A tryptophan lay in a loop of the target, a bacterial HD superfamily hydrolase, with a proline, a tyrosine and several acidic residues close by. This surface was the site for a nanobody of 122 residues. All structures and outcomes here were computed rather than measured, so every statement about binding is a prediction.

Target sequence: MNSRISKPLLGLLRSRFELDWHGIHGVRHWARVRRNGLLLAQSTGADVAVVEYFAFVHDVARVNDDYDPWHGERAAEFAFSLCPQTIDLKRSQLKKLTDACREHSEGYTEADITVMTCWDADRLDLGRVGIRPNPEYLCTSAAKDPGVLEAAYRRSLPDYHV

Starting nanobody: QVQLQESGGGLVQAGGSLRLSCAASGTISSIYASGWYRQAPGKERELVASISRDGETDYADSVKGRFTISRDNAKNTVYLQMNSLKPEDTAVYYCAVKLRDSDTGPFTTKYWGQGTQVTVSS

Numbering runs sequentially along each chain and follows no antibody scheme. In the starting model, binder residues A33, Y37, L47, S50 and K98 gathered around target W70, and K98 also formed salt bridges with target E73 and E106. Farther along CDR3, P106 rested against target L126 and I131, and F107 against target G107, R123 and Y137. Each trial altered the template, meaning the best design up to that point.

The first trial made S52→D in CDR2, and predicted affinity went up. Neither serine nor aspartate held a steady contact with the target, so the contacts did not explain the gain. The substitution was carried forward.

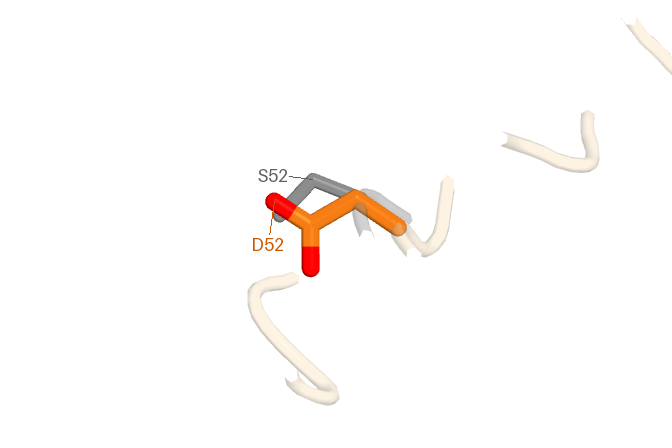
S52→D is shown with the old side chain in gray and the new in orange; target residues, blue in other close-ups, were too distant to draw. Each close-up shows one of several predicted models, with close polar atoms joined by dashes; some don't hold up in repeat predictions, and the text doesn't count them.

Compared with the template, the binder carrying T108→Y in CDR3 showed a gain in computed affinity. Threonine had made a backbone-to-backbone hydrogen bond with target S105 and another hydrogen bond to E106. Tyrosine kept the first, lost the second, lay against target Y67, D68, P69 and S105, and hydrogen-bonded to the backbone of D66 and D68. Its hydroxyl-tipped ring thus spanned two target loops, which probably outweighed the salt bridges lost by binder E44 and K110. Binder Y37 and K98 also gained hydrogen bonds to target W70 and Y67, respectively. Y108 entered the template.

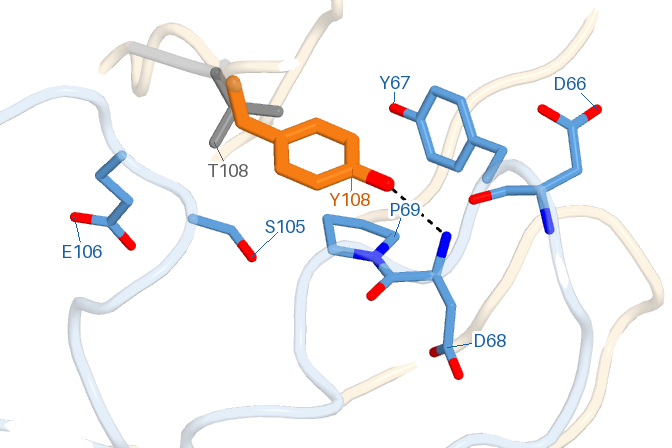
T108→Y is shown with target D66, Y67, D68, P69, S105 and E106.

The S34→Y/Y108→P form was predicted to perform far worse than the template. S34, in CDR1, had only grazed target W70, and the variant could not be placed reliably. Proline lacks both an aromatic ring and a backbone NH, so it may have undone the contacts of Y108, but the added bulk at position 34 could also have been responsible.

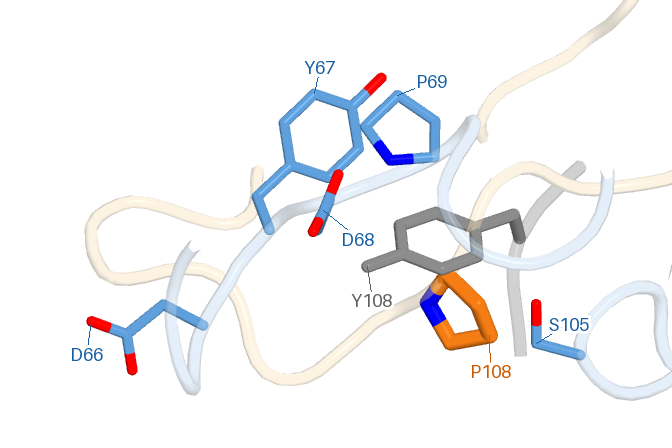
Y108→P is shown with target D66 through P69 and S105.

Under Y108→R, modelled affinity fell steeply. No dependable binding geometry emerged. Although the neighboring target surface was acidic, a flexible cation apparently could not replace a ring that packed against the loop while bonding to its backbone.

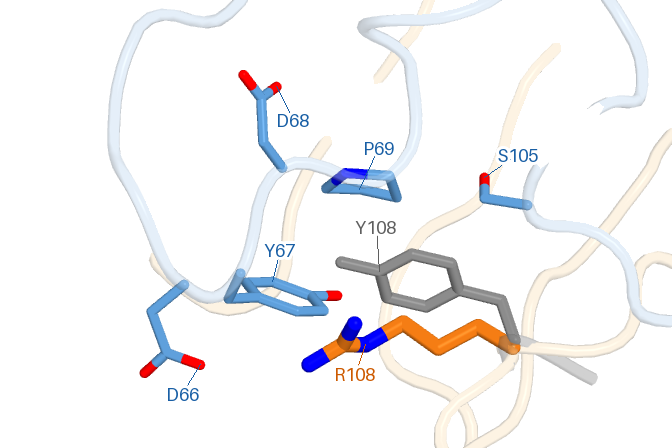
Y108→R is shown with target D66 through P69 and S105.

Relative to the template, the binder carrying Y108→V showed a loss of predicted affinity. Valine preserved the backbone bond to target S105 and touched E106, but gave up the contacts with target D66 through P69, presumably because it was too short. The hydrogen bonds that binder Y37 and K98 had gained also disappeared, while binder K110 recovered its salt bridge with target E73.

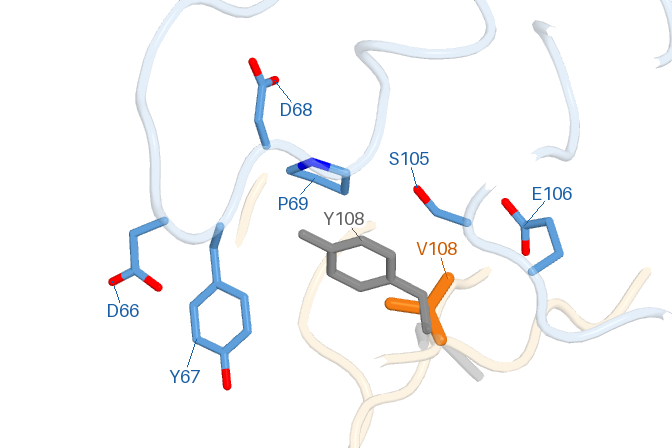
Y108→V is shown with target D66 through P69, S105 and E106.

The Y108→N form was computed to bind far more weakly than the template. Asparagine retained only the backbone bond to target S105, and the surrounding contacts shifted as they had with valine. A small polar group, it seemed, supplied neither the reach nor the packing surface of tyrosine.

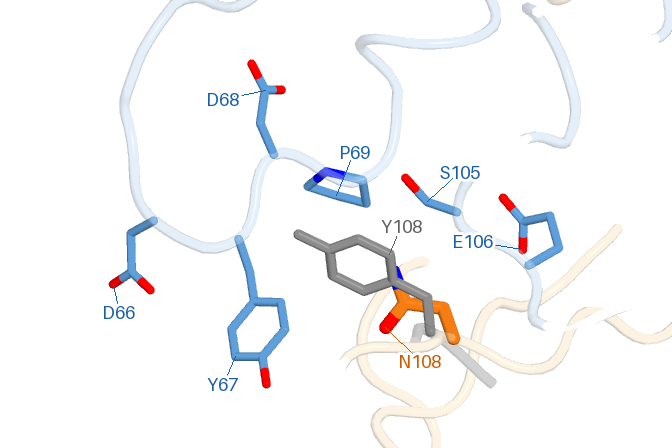
Y108→N is shown with target D66 through P69, S105 and E106.

With L99→R/F107→I, both in CDR3, expected affinity dropped sharply. L99 had scarcely met target Y67, whereas F107 had nestled against target S105, E106, G107, R123 and Y137. The variant's position on the target was uncertain. Loss of the broad phenyl ring was a plausible cause, but the trial did not separate it from the new charge at position 99.

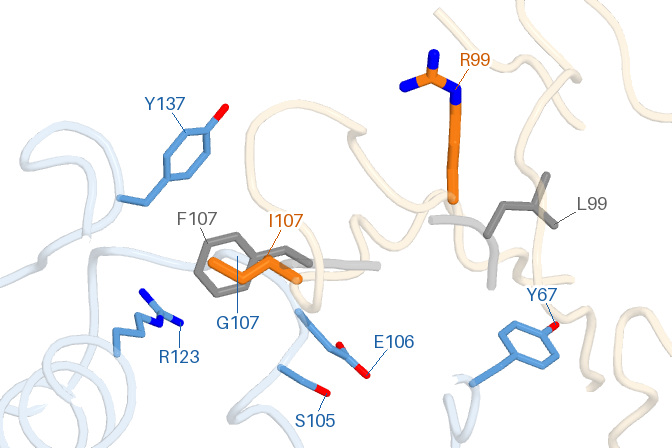
L99→R/F107→I is shown with target Y67, S105, E106, G107, R123 and Y137.

Beside the template, the binder carrying E56→Y in CDR2 showed essentially no change in predicted affinity. Glutamate had lacked a stable partner, and tyrosine reached target V63. That added nonpolar contact was apparently too little to matter, and the template kept E56.

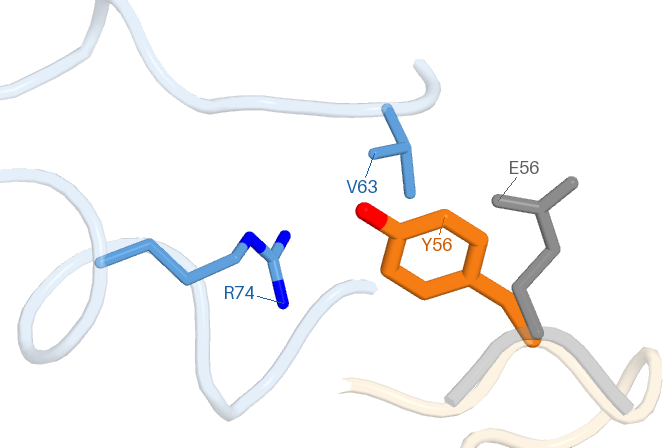
E56→Y is shown with target V63 and R74.

The S34→E/Y108→F form performed worse than the template in the prediction. Phenylalanine preserved the ring packing and the backbone bond to target S105, but lost the hydrogen bonds to target D66 and D68. This suggested a role for the tyrosine hydroxyl. However, E34 brought a new charge while still only brushing target W70, so neither substitution could be blamed alone.

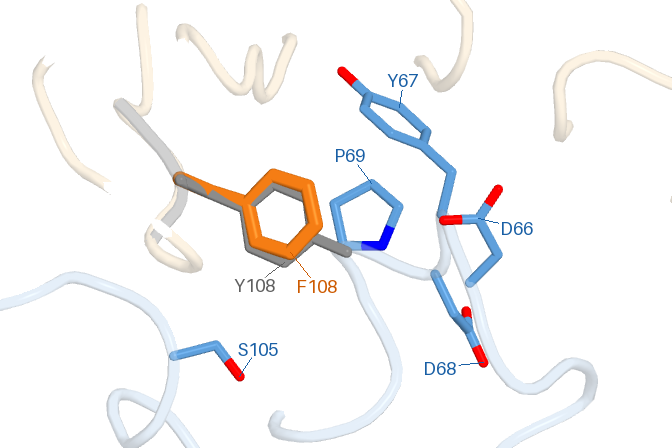
Y108→F is shown with target D66 through P69 and S105.

Under T104→W in CDR3, computed affinity held about steady. Threonine had made glancing contact with target Y137, and tryptophan settled against it more fully. The extra aromatic contact brought no evident benefit, and the substitution was not retained.

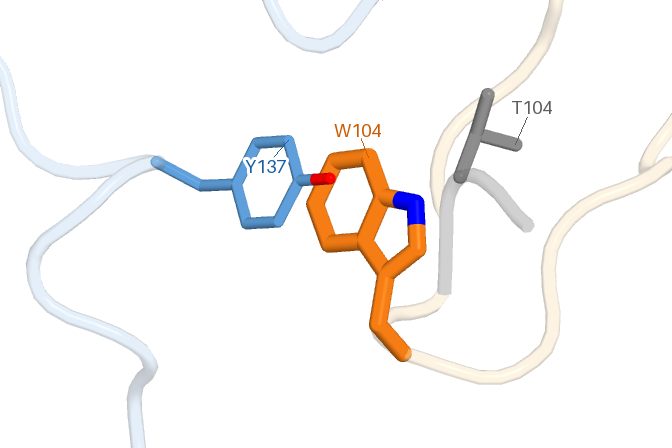
T104→W is shown with target Y137, the old binder laid onto the new pose.

Compared with the template, the binder carrying D52→T/D58→Y in CDR2 showed a large loss of modelled affinity. D52 had lightly touched target V63, and D58 had sat near the like charge of target E77. Removing that repulsion might have helped, but the variant had no trustworthy pose, and the earlier contacts left the loss unexplained.

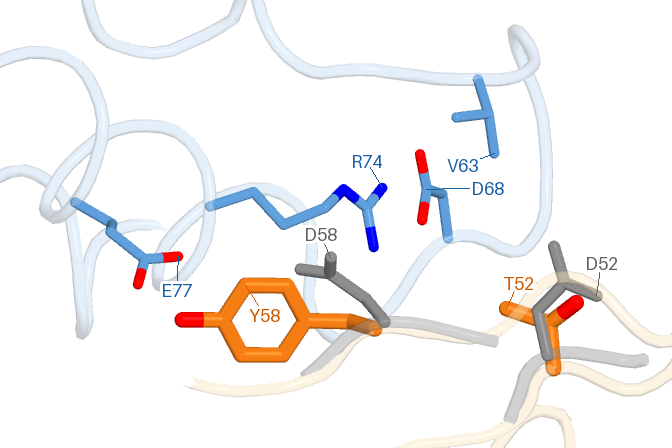
D52→T/D58→Y is shown with target V63, D68, R74 and E77, the variant laid onto the earlier design's pose.

The Y32→E form, altered in CDR1, was predicted to bind less well than the template. Glutamate packed against target Y67, which the tyrosine had by then only skimmed, but the hydrogen bonds from binder Y37 to target W70 and from binder K98 to target Y67 were lost. Another negative charge may have been poorly tolerated beside a loop bearing two aspartates.

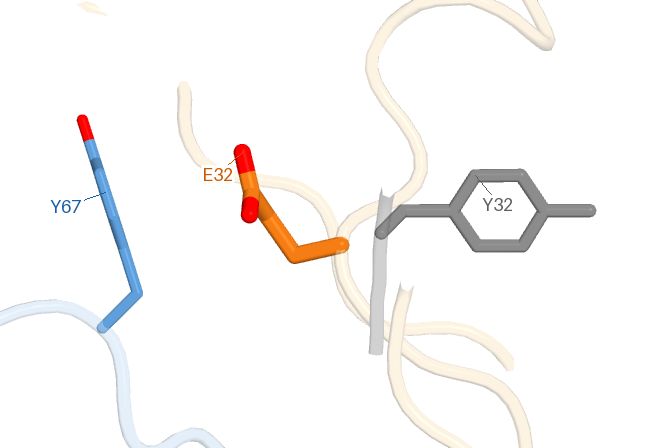
Y32→E is shown with target Y67.

Under D52→N/P106→V, predicted affinity rose. In CDR2, the marginal contact of aspartate with target V63 gave way to a hydrogen bond from asparagine to target D68. A neutral amide can donate such a bond and avoids repelling an acidic partner. In CDR3, valine stayed against target L126 but lacked proline's contact with I131. The new bond offered a likely explanation, although neither substitution was tested alone. Both joined the template.

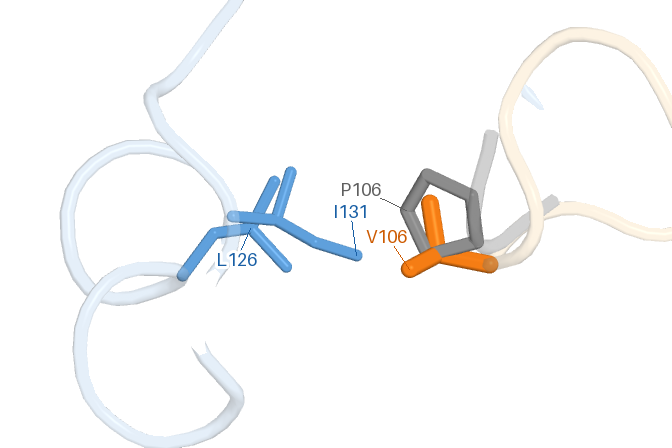
P106→V is shown with target L126 and I131.

Relative to this new template, the binder carrying A96→V/Y108→K in CDR3 showed a large loss of computed affinity. Position 96 remained at the fringe of target W70. Lysine kept only the backbone bond to target S105, and binder Y37 and N52 lost their hydrogen bonds to target W70 and D68. The result resembled those of other replacements for Y108, though V96 may have contributed.

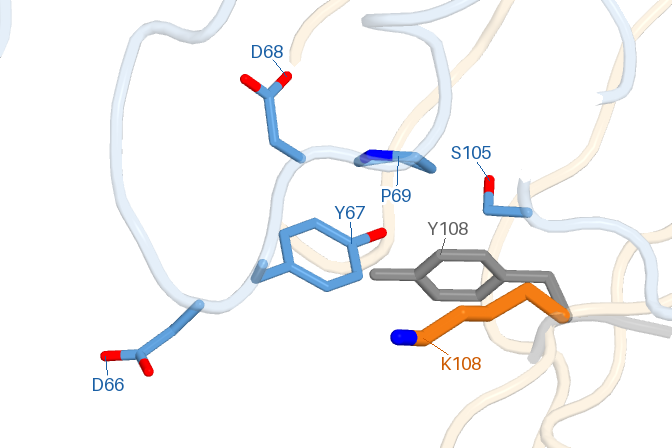
Y108→K is shown with target D66 through P69 and S105.

The E56→Y form, now made on the template containing N52 and V106, was predicted to perform far better than that template. Where glutamate had made no lasting contact, tyrosine lay against both target V63 and R74, while binder E44 lost its salt bridge with target K95. An aromatic ring suits both a valine and the long, flat-ended side chain of arginine. The same substitution had earlier reached only V63 and changed little, so the intervening pair may have positioned CDR2 more favorably. Y56 was kept.

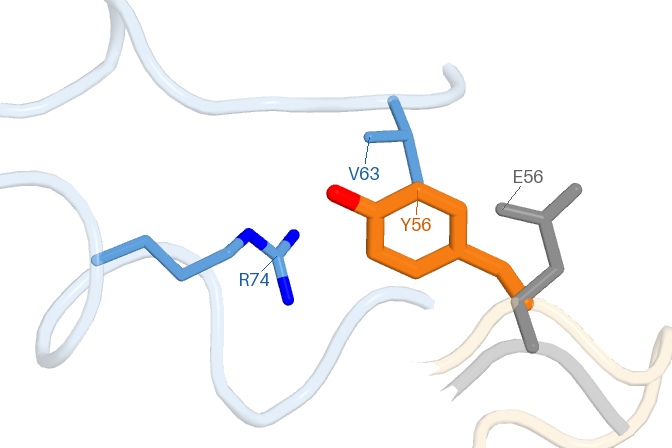
E56→Y is shown with target V63 and R74.

The best design overall therefore carried S52→N/E56→Y/P106→V/T108→Y. Its interface was modelled with confidence, and its predicted binding was far better than that of the starting nanobody.

Final sequence: QVQLQESGGGLVQAGGSLRLSCAASGTISSIYASGWYRQAPGKERELVASINRDGYTDYADSVKGRFTISRDNAKNTVYLQMNSLKPEDTAVYYCAVKLRDSDTGVFYTKYWGQGTQVTVSS

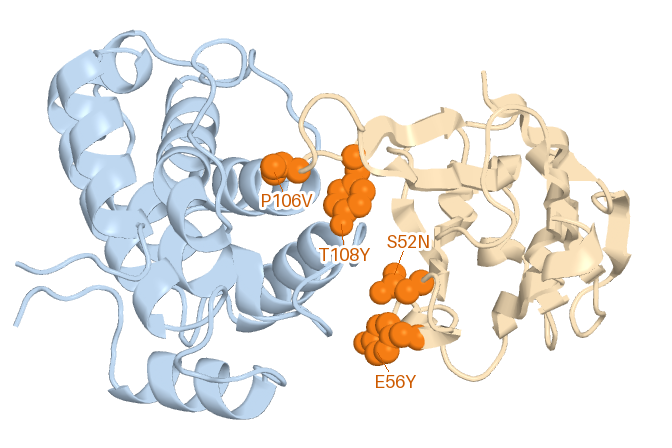
The final complex is shown with the target in pale blue, the binder in pale orange and the side chains that differ from the start as orange spheres.

Against this target, the predictions favored a tyrosine at binder position 108, able to pack across two loops and hydrogen-bond to the backbone of target D66 and D68. They also favored tyrosine at 56 against target V63 and R74, when accompanied by a neutral hydrogen-bond donor at 52 facing target D68 and a valine at 106, which in the final model touched both target L126 and I131. The rest of the interface was largely inherited: binder A33, Y37, L47 and S50 surrounded target W70, the cations K98 and R100 paired with target acids E73, E106 and D66, and the ring of F107 lay against target R123 and Y137.

The predictions disfavored short or positively charged side chains at 108 and an acid at 32, and gave no reward for tryptophan at 104. The paired substitutions that removed binder F107 or D58 also fared badly, which argued for leaving both in place. Overall, they favored aromatic packing and well-placed hydrogen-bond donors, with the existing salt bridges of K98 preserved.